The starting design is a nanobody set against a mostly helical patch of a GP-PDE domain-containing protein from Ahrensia. All structures and binding effects here are computed predictions, not measurements.

Target sequence: MSDLSFLTRSPIAHRGLHDGNKAVFENSMAAMLAAVEHGYAIELDVQLSGDDRAMVFHDSKLGRVTANQNPVKALKASELAEITLGGTSDVVNTLEEVLHAVNGKVSVVIEMKGDGNQADAERLARAVAGAVEDYNGEVAVMSFEHDLLQAFRATGSKCPLGLTALGVDDAALEKHRAALDYGIEFVSFYVKELPNAFVSEVREIHKMPVITWTVRTQDDVALTNQYADQMTFEGFLP

Starting nanobody: QVQLVETGGGLVQPGGSLRLSCTASGFTLSKSSNTWYRQAPGKQRELVAVIRNFEPEINYTDSVRGRFTISRDNTKNMVYLQMNSLKPEDTAVYYCNVYTEGSWGQGTQVTVSS

Numbering is sequential along each chain, with no antibody scheme. Target Asp181 takes hydrogen bonds from Ser32 and Ser33 in the binder's CDR1 and lies against Asn53 in CDR2. Binder Arg52 bonds to the backbone of target Leu180. In CDR3, Tyr99 rests against target Arg177, Leu180 and His206 and hydrogen-bonds to the histidine, which binder Val50 also touches.

In the framework, Tyr37 hydrogen-bonds to target Arg177 and Glu201, and Trp104 to target Glu174. Binder Leu47 and Asn59 cover target Ile205, while binder Arg65 sits near a like charge, target Lys207. Each variant is built on and compared with the best design so far, called the template.

## Variant 1: F54V + T100S

The predicted binding outcome for F54V + T100S, against the starting design, is a gain. In CDR2, Phe54 only grazes target Gly183, whereas Val54 settles against it. Binder position 100 skims target Asp181 as either threonine or serine. The compact valine may fit the target loop better, though neither swap is tested alone. Both enter the template.

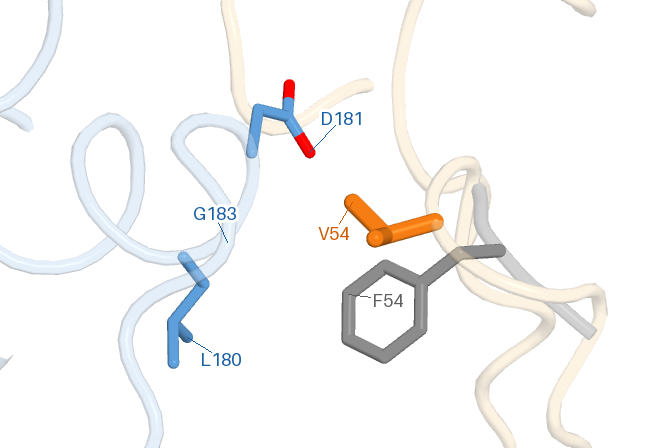
F54V beside target Leu180, Asp181 and Gly183, with the old side chain gray, the new one orange and target residues blue. These views use one predicted model apiece and draw its polar contacts as dashes; only those that persist from model to model count as bonds in the text.

## Variant 2: N53R + Y99L

For N53R + Y99L, predicted affinity is sharply down. Binder Arg53 trades packing against target Asp181 for a hydrogen bond to its backbone. Binder Leu99 still meets target Arg177 and Leu180 but, lacking tyrosine's ring and hydroxyl, loses His206 altogether. Binder Val54 also leaves target Gly183. The lost histidine contact is a plausible cause, but the swaps cannot be separated. Neither is kept.

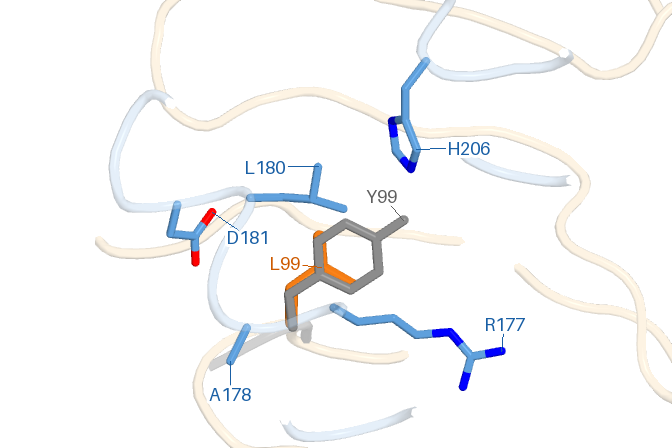
Y99L with target Arg177, Ala178, Leu180, Asp181 and His206.

## Variant 3: N59D

Should N59D be made, recognition of the target is predicted to deteriorate. This CDR2 position lies against target Ile205 before and after, and binder Asp62 gains a salt bridge to target Lys207. The cost of holding a charged carboxylate against a hydrophobic side chain may outweigh that bridge. The template keeps Asn59.

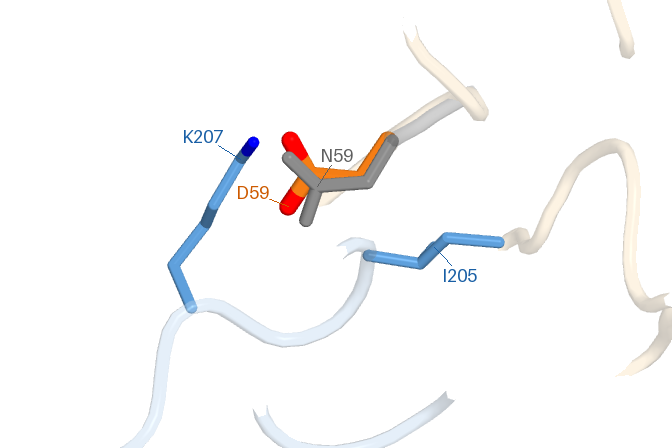
N59D with target Ile205 and Lys207.

## Variant 4: K31E

K31E is flagged as much looser than the template in the prediction. Either side chain at this CDR1 position hardly reaches target Asp181, and elsewhere binder Thr61 loses its contact with target Ile205. Direct contacts explain little of so large a drop. Turning a positive charge negative near Asp181 may introduce repulsion. The swap is dropped.

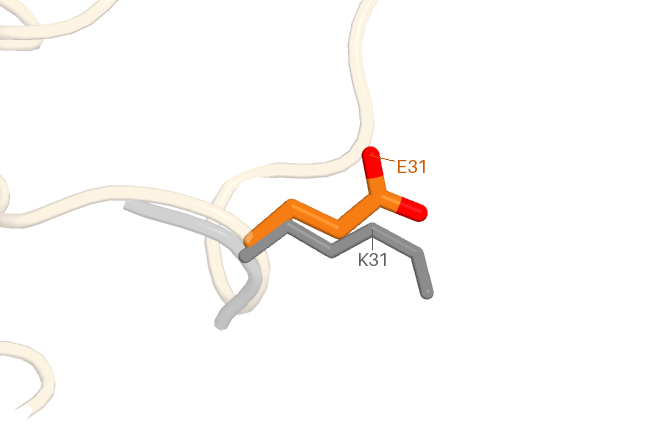
K31E, with no target residue near enough to be drawn.

## Variant 5: S32L + N53T

The computed outcome for S32L + N53T, relative to the template, is a large loss. Binder Ser32 and Asn53 both engage target Asp181 in the template, but the variant cannot be placed reliably, so its contacts are unknown. Leucine has no hydroxyl to replace serine's, which may matter, though the threonine could share the blame. The template stands.

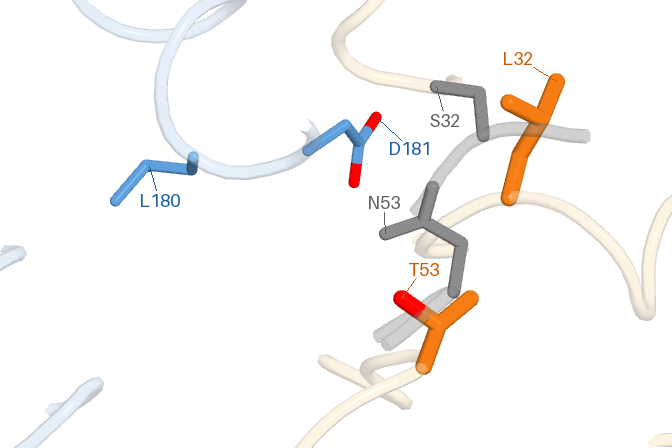
S32L + N53T with target Leu180 and Asp181.

## Variant 6: S33E + G102N

With S33E + G102N, modelled affinity is far down. In the template, Ser33 bonds to target Asp181 through backbone and side chain, while Gly102 in CDR3 just brushes target Glu174. No dependable bound arrangement emerges for the variant. A glutamate facing Asp181 would probably be repelled, although its effect is not isolated. Both swaps are discarded.

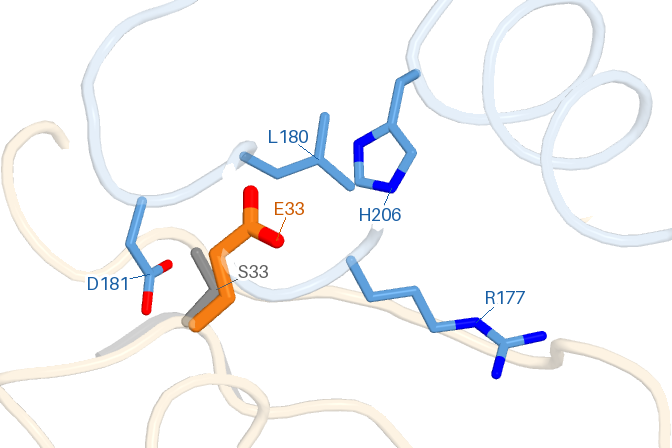
S33E laid onto the earlier design's pose, with target Arg177, Leu180, Asp181 and His206.

## Variant 7: S33N

Should S33N be made, recognition is expected to deteriorate severely. Binder Asn33 keeps the bonds to target Asp181 and adds one to the Leu180 backbone. Binder Ser100 gains bonds to target Asp181, and binder Asn59 to the backbone of target Ile205.

However, binder Arg52, Asn53 and Val54 lose their respective contacts with target Leu180, Asp181 and Gly183. The larger amide may displace this stretch of CDR2, and the new hydrogen bonds evidently do not compensate. The template keeps Ser33.

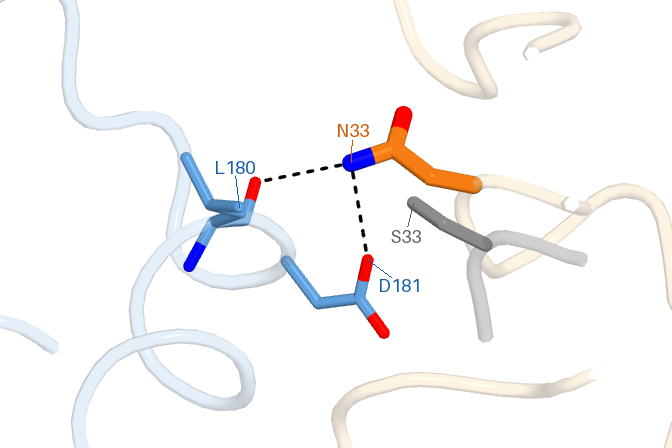
S33N with target Leu180 and Asp181.

## Variant 8: R52H + Y99E

R52H + Y99E is flagged with a much looser predicted hold than the template. Binder Arg52 and Tyr99 both contact target Leu180 and His206 beforehand, and the variant has no trustworthy placement. Histidine lacks arginine's reach, and glutamate replaces an aromatic ring with a negative charge near target Asp181. Either could be responsible, and neither is kept.

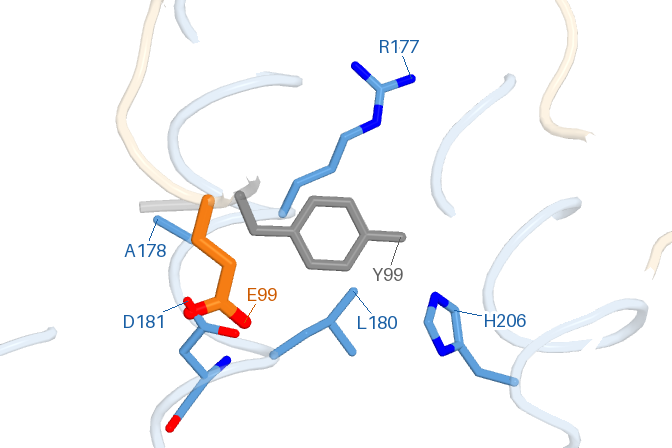
Y99E laid onto the earlier design's pose, with target Arg177, Ala178, Leu180, Asp181 and His206.

## Variant 9: N53K + P56G

Against the template, the predicted binding outcome for N53K + P56G is a gain. Binder Lys53 lies against target Asp181 as the asparagine does. Position 56, also in CDR2, makes no lasting target contact either way, and binder Val54 slips off target Gly183.

Lysine may complement the aspartate's charge, although no salt bridge appears, and glycine may let the loop relax. The credit cannot be divided, and both swaps join the template.

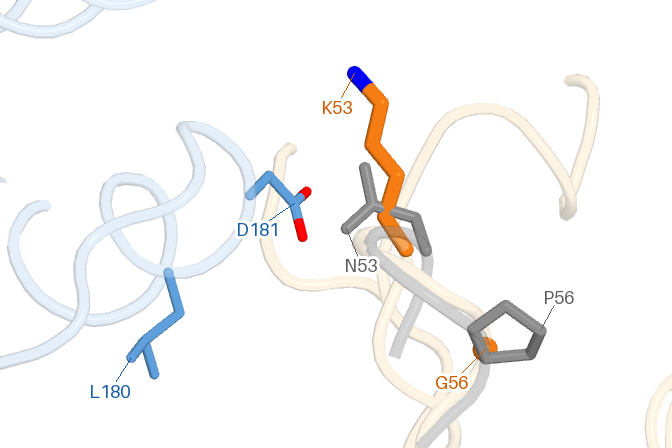
N53K + P56G with target Leu180 and Asp181.

## Variant 10: S33A + S100D

For S33A + S100D, computed affinity is steeply down. The variant finds no convincing seat on the target. Alanine removes the hydroxyl with which binder Ser33 bonds to target Asp181, and aspartate puts an acid where binder Ser100 lightly touches that same residue. Both changes plausibly hurt, and the template is unchanged.

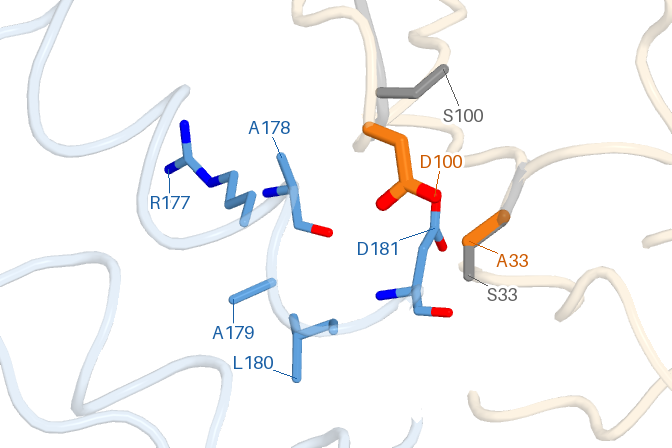
S33A + S100D laid onto the earlier design's pose, with target Arg177, Ala178, Ala179, Leu180 and Asp181.

## Variant 11: S33R

Should S33R be made, predicted recognition deteriorates greatly. The serine's side-chain bond to target Asp181 is given up, and the new complex is too uncertain to read. Arginine offers the complementary charge, so its bulk is the likelier problem. Together, the swaps at binder position 33 suggest a need for both small size and a hydroxyl. Serine stays.

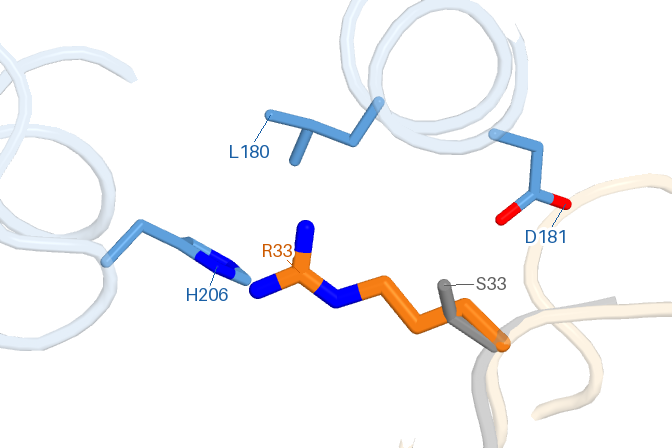
S33R laid onto the earlier design's pose, with target Leu180, Asp181 and His206.

## Variant 12: R52Q + S100T

The prediction flags R52Q + S100T as far looser than the template. Binder Arg52 at this stage bonds to the backbones of target Leu180 and Ile184 and leans on His206. The shorter, neutral Gln52 only hydrogen-bonds to His206. Binder Tyr99 and the restored Thr100 both come up against target Asp181. Losing the backbone bonds may be the main cost, but the threonine could contribute. Neither swap is retained.

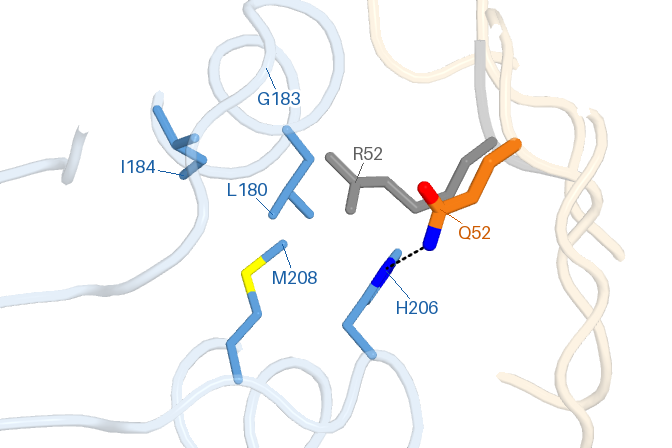
R52Q with target Leu180, Gly183, Ile184, His206 and Met208.

## Variant 13: K31E + N34P

The modelled outcome for K31E + N34P is a large loss against the template. Binder Glu31 lacks even lysine's faint contact with target Asp181, and CDR1 position 34 has no stable target contact before or after. In the framework, Tyr37 lets go of target Glu201, and Thr61 of target Ile205. Proline may distort the backbone, but K31E alone already fares badly in an earlier template, so its partner's share is unclear. Both are dropped.

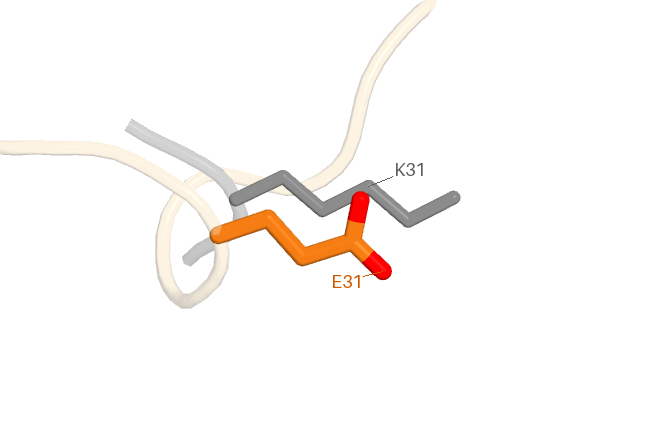
K31E, with no target residue within drawing range.

## Variant 14: E55D

With E55D, predicted affinity is up. Neither acid at this CDR2 position holds a consistent contact with the target. Nearby, binder Val54 now rests against target Asp181, while binder Arg52 loses its bond to the backbone of target Leu180. The shorter side chain may adjust the loop's shape, but the contacts do not clearly explain the gain. The swap is kept.

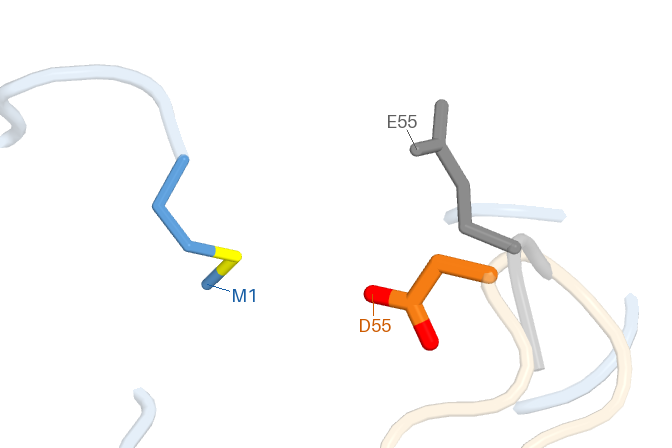
E55D with target Met1.

## The final design

The best design overall is variant 14, carrying N53K + F54V + E55D + P56G + T100S. It is predicted to bind far better than the starting design, and its interface is modelled with confidence.

Final nanobody: QVQLVETGGGLVQPGGSLRLSCTASGFTLSKSSNTWYRQAPGKQRELVAVIRKVDGEINYTDSVRGRFTISRDNTKNMVYLQMNSLKPEDTAVYYCNVYSEGSWGQGTQVTVSS

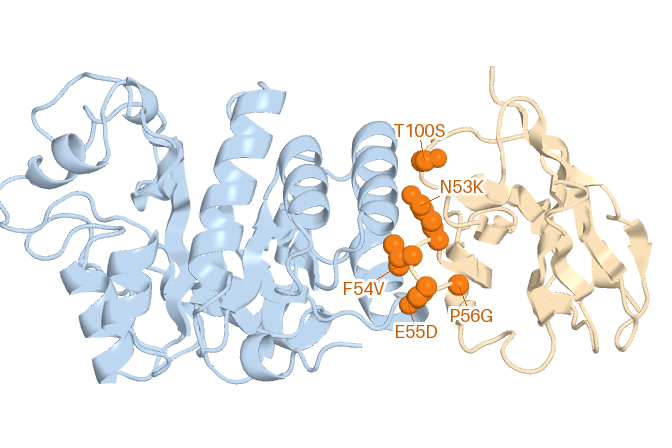
The whole final complex, with the target pale blue, the binder pale orange and side chains that differ from the start as orange spheres.

## What this target wants

The predictions favor a binder organized around target Asp181, with small hydroxyl side chains at binder positions 32 and especially 33. They favor tyrosine at 99, spanning target Arg177, Leu180 and His206, and arginine at 52. The evidence at 32, 52 and 99 comes only from paired swaps, and Arg52 is not among the final design's steady contacts.

In the framework, Tyr37 and Trp104 supply hydrogen bonds, while Leu47 and Thr61 cover target Ile205, though none of these is varied. The room for predicted improvement seems to lie mainly in CDR2, with lysine at 53, valine at 54, aspartate at 55 and glycine at 56.

The predictions disfavor new acids near target Asp181 or against target Ile205, so binder positions 31 and 59 are better left as lysine and asparagine. They also disfavor enlarging binder Ser33, even when the replacement brings a complementary charge or extra hydrogen bonds.